Binder edits against a Eubacteriales NTP pyrophosphohydrolase

The target is a Eubacteriales protein classed among the NTP pyrophosphohydrolases, including oxidative damage repair enzymes.

Target sequence: MRSFAGGVVFSGDKVLLLKNERDEWVLPRGVMHDGELSSEAAVRRIREESGIATEIVFTAGQTSYEFSSTTHKKPFCNKTTWYIMKSLNGENKMKNNSSRFMDFVRIDEAMNLINSGHDKSLVSLSYKKYRELEQNKEKEYALN

Starting minibinder sequence: MTAKEMVKEIAKQFAKEIAKELKPEIKKGEKIRLKVTLELPLPLSDTDTGENSYKATVDEELSN

In silico complex, binder last:
């Protein structure tokens, strides 16, 4: 089993995307270290790759696939745990050791940049949930 | 289309993407069982607030 953790990172109405080596815009994710919680891995990896400090707002679900052959060898398993996250330093990335291109893009622009239908859906649904959570937080403050 | 149906369709599309990457690596006469599980958050437009996500599973057999 290879376990990954990643995030859908928002700053206002924009989402963080990274460019991979195939020149594709993707969501940030990374391999979890031994003994590391998936929440810790997501925050760490995004900080390392993008220079963005983040706060987890909610879960964004999981993606997994498993495949095995008719030769009945051990099945290969891949799992990614996703989080809805908020940027703590806005769109202002800090210097880091990564040379990967990153950008905060408006949601409608992100739909044009992302190739994967899975990633598009994850961004779209996460954004709707993120806005719901922000509105509920505003209501809680008003009731005080 | 319900949120349940939407997540199932997304899982089917994701399974197709994975299968496309796996097919060239399938040896002659070999069959691969691919199982994809996808859990996504439920949108605000859902009037039932009891569930925060929906999980869909797609199970396929591939060969070359």
């Amino acid at each position: 089993m290879r376990s990954f953790a990643g995030g859908v990172v928002f700053s206002g109405d924009k989402v963080l995307l990274l460019k991979n080596e195939r020149d594709e815009w993707v969501l940030p994710r990374g391999v979890m270290h031994d003994g590391e919680l998936s929440s810790e891995a997501a925050v760490r990896r995004i900080r390392e790759e993008s220079g963005i400090a983040t706060e987890i707002v909610f879960t964004a679900g999981q993606t997994s696939y498993e495949f095995s052959s008719t030769t009945h060898k051990k099945p290969f398993c891949n799992k990614t745990t996703w989080y809805i996250m908020k940027s703590l330093n806005g769109e202002n990335k800090m210097k880091n050791n990564s040379s990967r291109f990153m950008d905060f893009v408006r949601i409608d622009e992100a739909m044009n940049l992302i190739n994967s239908g899975h990633d598009k859906s994850l961004v779209s649904l996460s954004y709707k949930k993120y806005r719901e959570l922000e509105q509920n937080k505003e209501k809680e403050y008003a009731l005080n | 289309m319900t949120a349940k149906e939407m997540v199932k369709e997304i899982a089917k599309q994701f399974a197709k993407e994975i299968a496309k990457e796996l097919k060239p690596e399938i040896k002659k006469g070999e069959k691969i069982r691919l199982k994809v599980t996808l859990e996504l958050p439920l949108p605000l437009s859902d009037t039932d607030t009891g569930e925060n996500s929906y999980k869909a599973t797609v199970d396929e057999e591939l060969s070359n």

All structures and binding effects described here come from computation, not from experiment.

1. The first variant makes the binder edits R33H and G50D. R33, in the binder's first strand, forms a backbone hydrogen bond with target S68, while G50 lies in a loop without lasting target contact. Predicted binding is improved, and both edits are kept. H33 preserves the backbone bond and D50 stays clear of the target. Elsewhere, binder F14 gains contact with target Y65 and binder L40 leaves target L122, but the contacts offer no clear explanation for the gain.

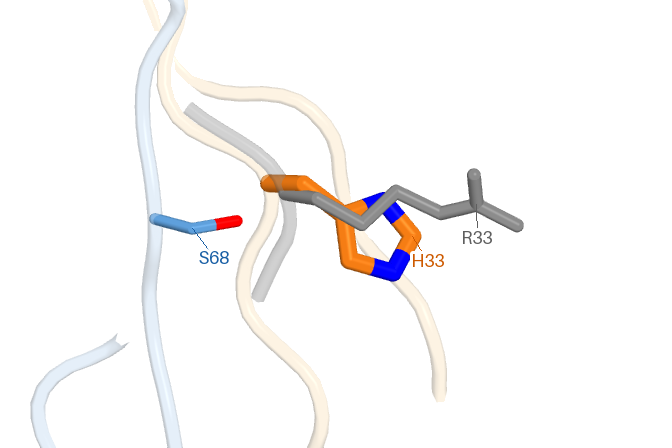
R33H beside target S68, with the old side chain in gray, the new one in orange and the target in blue. Each close-up shows one of several predicted models, with close polar atoms joined by dashes; the text counts only contacts that most of the models share.

2. E17D and E25L both alter the binder's first helix. E17 hydrogen-bonds to target S116 and the backbone of G117 and H118, whereas E25 has no regular partner. This variant is expected to be a stronger binder and becomes the best design so far. D17 retains those bonds and also rests against and hydrogen-bonds to the H118 side chain. L25 makes no lasting contact. The shorter carboxylate may fit this polar patch more closely, although the edits are not tested separately.

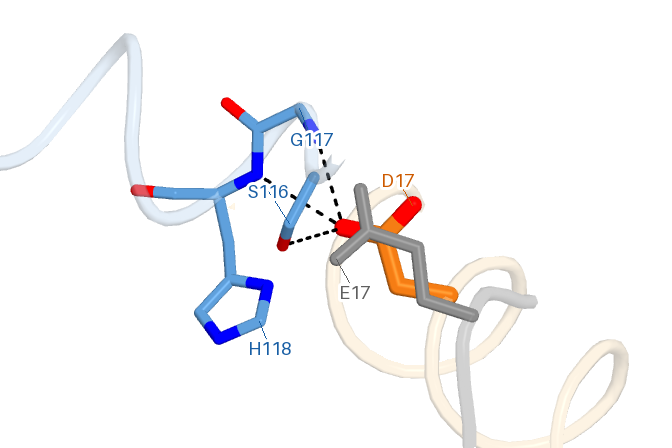
E17D with target S116, G117 and H118.

3. K27E changes a helix residue that does not engage the target, and L38I changes a strand residue lying against target T63. The predicted effect is positive, so both are carried forward. E27 remains free and I38 still meets T63. Binder M6 now reaches target L125, L25 reaches target F67, and E30 bonds to the backbone of target T70. Isoleucine's β-branched side chain favors strands and may help seat the binder, though K27E could also contribute.

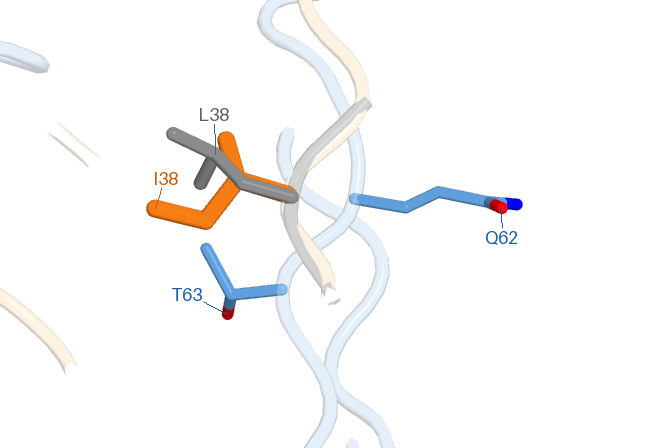
L38I with target Q62 and T63.

4. L25I and L34Q replace a helix leucine touching target F67 and a strand leucine touching target Y65. The variant ranks far worse than the best design so far and is discarded. I25 loses F67, and Q34 only grazes target Y65, E66 and F67. Both aromatic rings thus lose a nonpolar partner, a plausible cause of the drop.

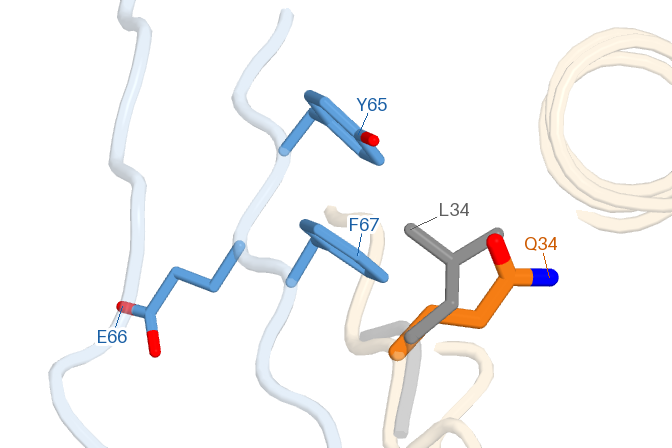
L34Q with target Y65, E66 and F67.

5. E30T and E51F fall in binder loops. E30 hydrogen-bonds to target S69 and T71 and to the backbone of T70 and T71, while E51 has no stable contact. Predicted binding is reduced, and neither edit is kept. F51 finds target F58, but T30 merely brushes S69 and T71. Threonine probably lacks the reach and the carboxylate needed for glutamate's bonds, and the new aromatic contact does not appear to compensate.

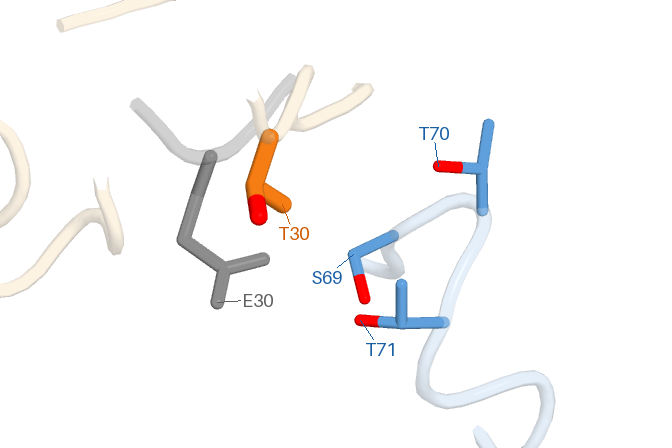
E30T with target S69, T70 and T71.

6. The next pair is L34E and E39D, both in the binder strand. L34 lies against target Y65, and E39 pairs through its backbone with target Q62. A weaker binder is expected, so the pair is dropped. D39 maintains the pairing, but E34 leaves Y65 and only skims target E66 and F67. As with glutamine, the likely problem is a polar group replacing the leucine beside an aromatic ring.

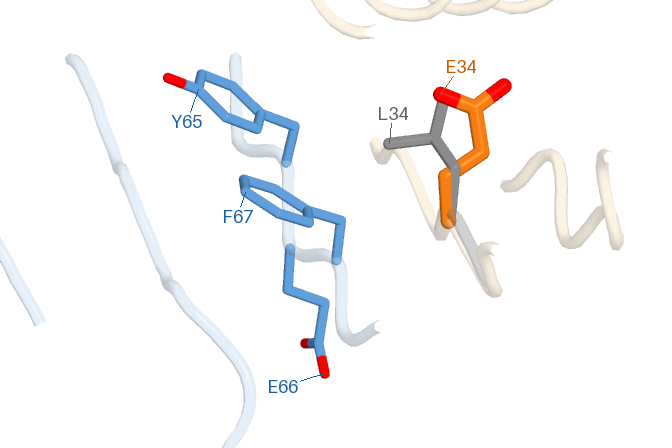
L34E with target Y65, E66 and F67.

7. K35R alters a strand residue that meets target E66 through both backbone and side chain, and L44I alters a loop residue now free of the target. Predicted binding is essentially unchanged, and the best design so far stands. R35 keeps the backbone hydrogen bond without the side-chain contact, and I44 remains unengaged. The backbone bond seems to be what matters at position 35.

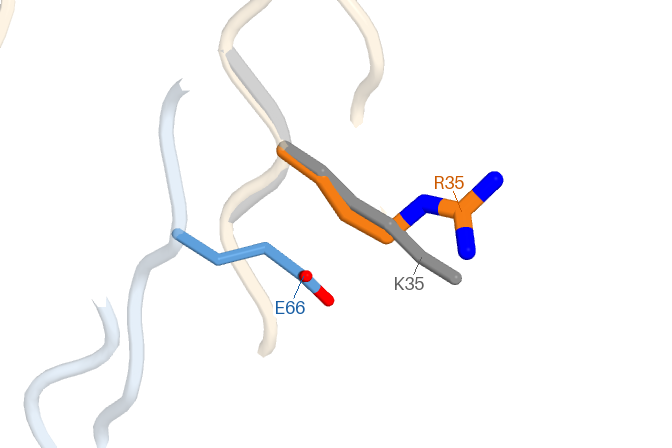
K35R with target E66.

8. I18K and L34A replace a helix residue and a strand residue that both contact target Y65. The predicted effect is negative, and the edits are set aside. K18 lies along target Y65 and F67, while A34 touches only F67. The helix appears to shift, with binder L22 and L25 reaching target F76, and M6, I10 and Q13 losing target L125, S121 and G117, respectively. Alanine may be too small to cover Y65, though burying lysine could also be costly.

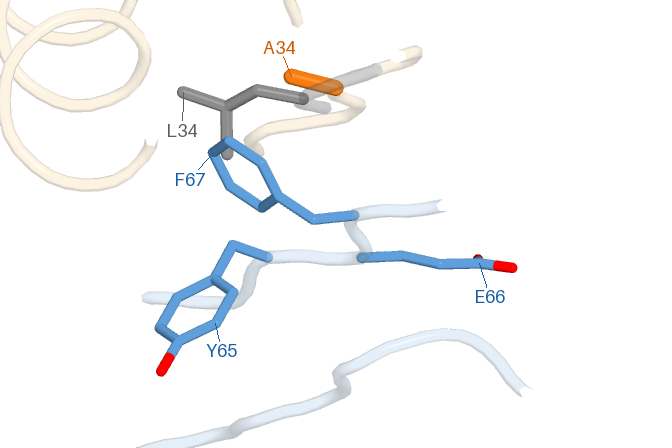
L34A with target Y65, E66 and F67.

9. Q13L changes a helix residue resting on target G117, and E30S changes the glutamate bonded to target S69, T70 and T71. This variant ranks worse and is not retained. L13 still meets G117, but S30 makes only glancing contact with T70 and T71. As with threonine, a short hydroxyl side chain seems unable to replace the glutamate's hydrogen bonds.

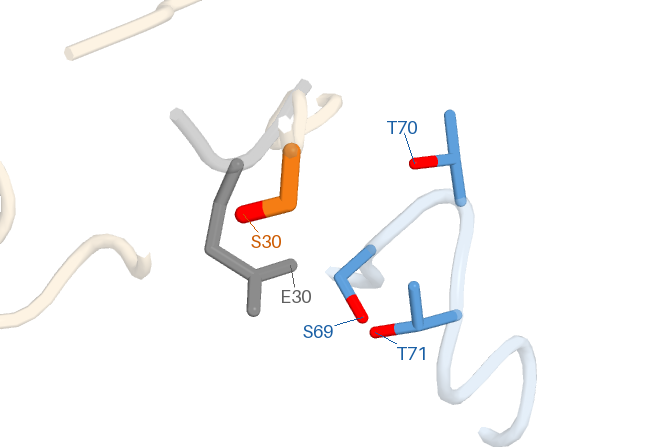
E30S with target S69, T70 and T71.

10. T37V and L44R edit a strand residue whose backbone pairs with target S64 and a loop residue with no regular target partner. The predicted effect is neutral, and neither is adopted. V37 pairs as before and R44 stays unengaged, suggesting that the threonine hydroxyl is dispensable. Binder L25 loses target F67 here too, so that contact is probably of little weight alone.

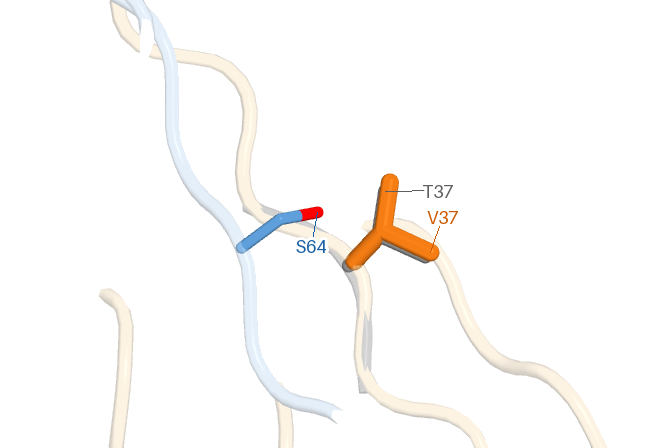
T37V with target S64.

11. E9I replaces a helix residue without lasting target contact, while E30G removes the side chain that bonds to target S69, T70 and T71. The result is expected to be a weaker binder and is discarded. I9 gains no partner, and G30 scarcely reaches T70. Threonine, serine and glycine all lose the hydrogen bonds despite different accompanying edits, which points to E30 as an anchor.

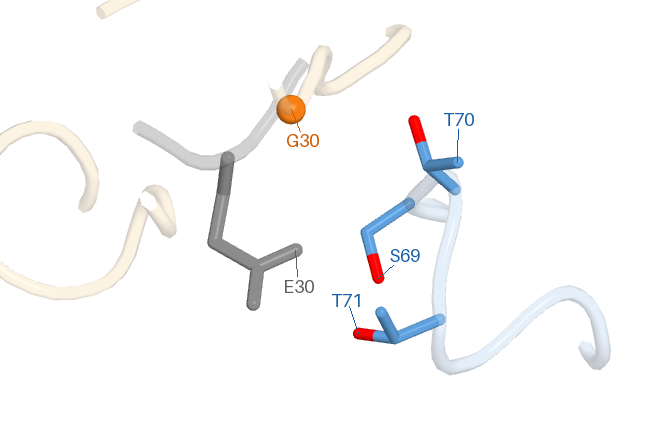
E30G with target S69, T70 and T71.

12. E21L changes a helix residue forming a salt bridge with target R22, and T37L changes the strand residue paired with target S64. The variant ranks about level with the best design so far, which is retained. L21 gives up the bridge and only brushes target Y65, while L37 keeps the backbone bond. The salt bridge apparently adds little, as is common when charges can be satisfied by water instead.

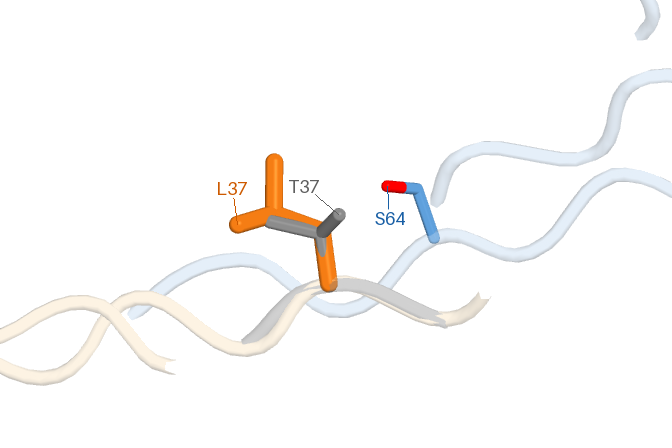
T37L with target S64.

13. Q13M and I32V modify the helix residue against target G117 and a strand residue against target F67. Predicted binding stays about the same, so the edits are not carried forward. M13 and V32 each keep their partner. Position 13 seems not to need an amide, and the slightly smaller valine apparently still covers enough of F67.

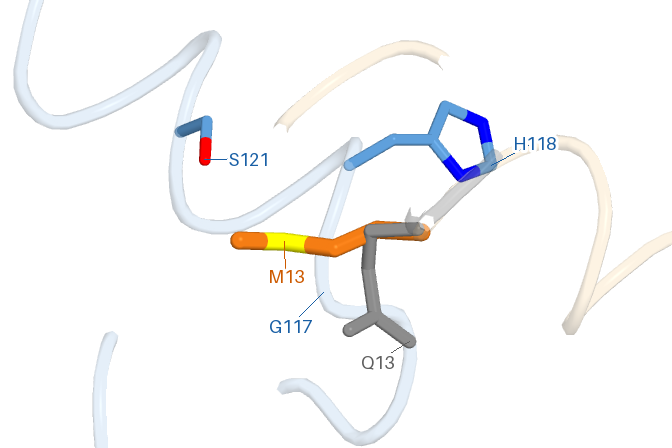
Q13M with target G117, H118 and S121.

14. K31H alters a loop residue whose backbone bonds to target T70, and V36R alters a strand residue lying against target Y65. Predicted binding is sharply reduced, and both edits are dropped. The binder can no longer be placed reliably on the target, so no new contacts can be described. A long, charged arginine may not fit in the nonpolar cluster around Y65, but histidine's share is unknown.

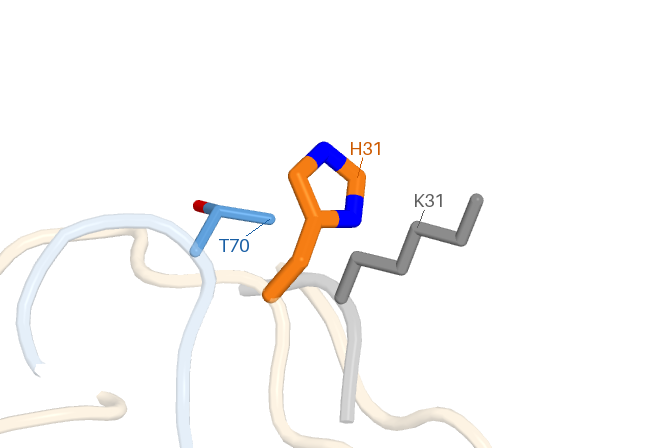
K31H with target T70.

15. F14L replaces the helix residue spanning target T63, S64, Y65 and H118, and I32A shortens the strand residue against target F67. The predicted effect is negative, and the best design so far is kept. A32 touches target F67 and S69, while L14 retains only T63 and H118. Binder D17 also loses its hydrogen bonds to target G117 and H118. The phenyl ring may both fill this space and position the helix, although I32A could contribute.

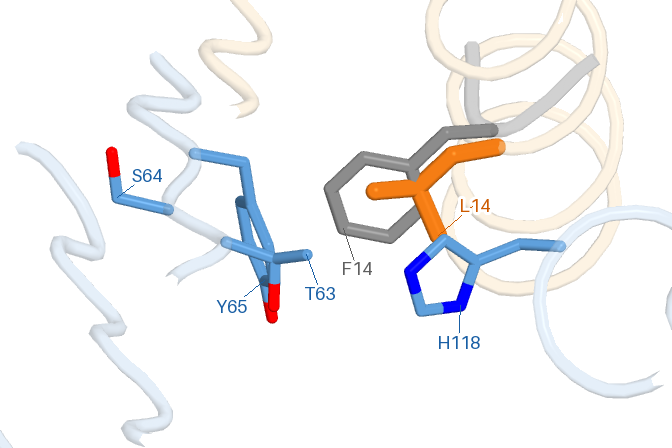
F14L with target T63, S64, Y65 and H118.

16. Q13N is combined with F14L, changing the helix neighbors that contact target G117 and target T63, S64, Y65 and H118, respectively. The variant ranks worse and is left behind. N13 touches G117 and H118, but L14 holds only H118, and binder D17 again loses its bonds to the target backbone. The repeated pattern suggests that leucine cannot bridge the space as phenylalanine does.

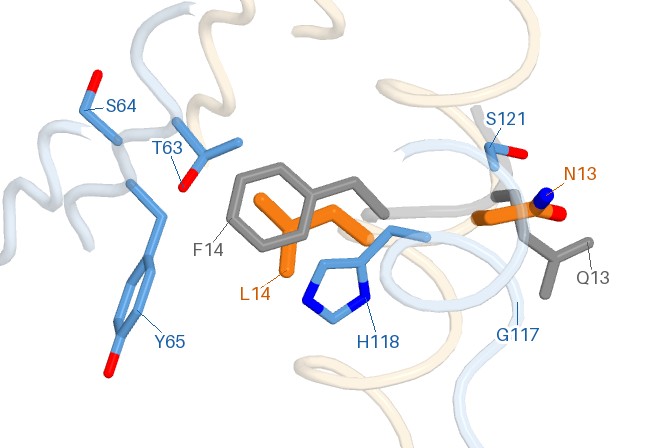
F14L and Q13N with target T63, S64, Y65, G117, H118 and S121.

17. F14H changes the same phenylalanine, which reaches from target Y65 to H118, and H33F changes the strand residue paired with target S68. A much weaker binder is expected, and neither edit is kept. F33 preserves the backbone bond, but H14 contacts only H118, from which binder D17 disengages. Histidine is smaller and more polar than phenylalanine, so a ring alone is probably insufficient here.

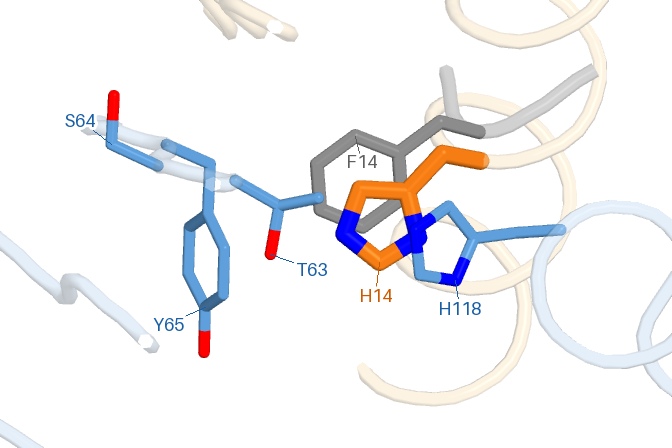
F14H with target T63, S64, Y65 and H118.

18. H33R restores the starting residue opposite target S68, and L44E places an acid at a loop position free of the target. Predicted binding is effectively unchanged, leaving the best design so far in place. R33 makes the same backbone bond, and E44 finds no partner. Histidine therefore seems inessential, which hints that G50D mattered in the first variant without establishing it.

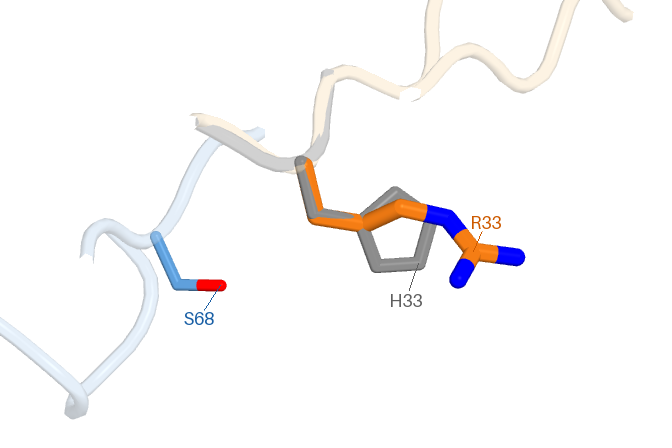
H33R with target S68.

The best design overall is variant 3, which carries E17D, E25L, K27E, R33H, L38I and G50D. It ranks far better than the starting design, and its interface is predicted with confidence.

Final sequence: MTAKEMVKEIAKQFAKDIAKELKPLIEKGEKIHLKVTIELPLPLSDTDTDENSYKATVDEELSN

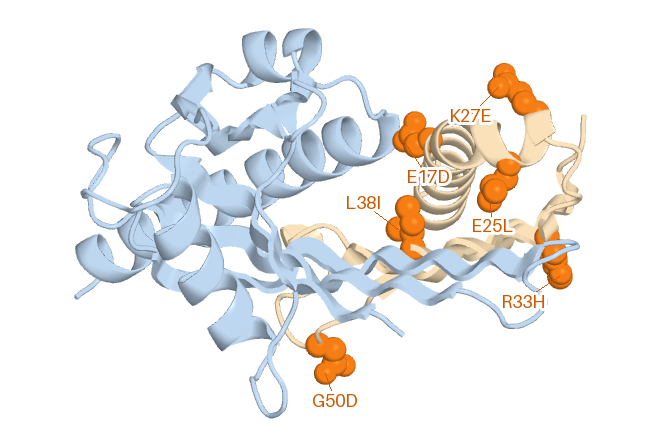
The final complex, with the target in pale blue, the binder in pale orange and side chains that differ from the start as orange spheres.

The predictions favor a binder that pairs a strand with the target from Q62 to T70, through the backbones of binder positions 31, 33, 35, 37 and 39. Side chains appear fairly interchangeable at 33, 35 and 37, as in the loop at 44. The intervening strand positions favor nonpolar residues: isoleucine or valine at 32 against target F67, leucine at 34 and valine at 36 against target Y65, and isoleucine at 38 against target T63.

From the helix, the favored design places phenylalanine at 14 between target Y65 and H118, with I18 and L22 covering target Y65 and F67. Carboxylates secure the polar patches: binder D17 at target S116 to H118, and binder E30 at target S69 to T71. Since every variant carries paired edits, individual roles remain inferences. The predictions most consistently argue against shortening E30, replacing F14 with a smaller or more polar residue, and making L34 small or polar, and they also caution against charged side chains at 18 or 36 beside target Y65.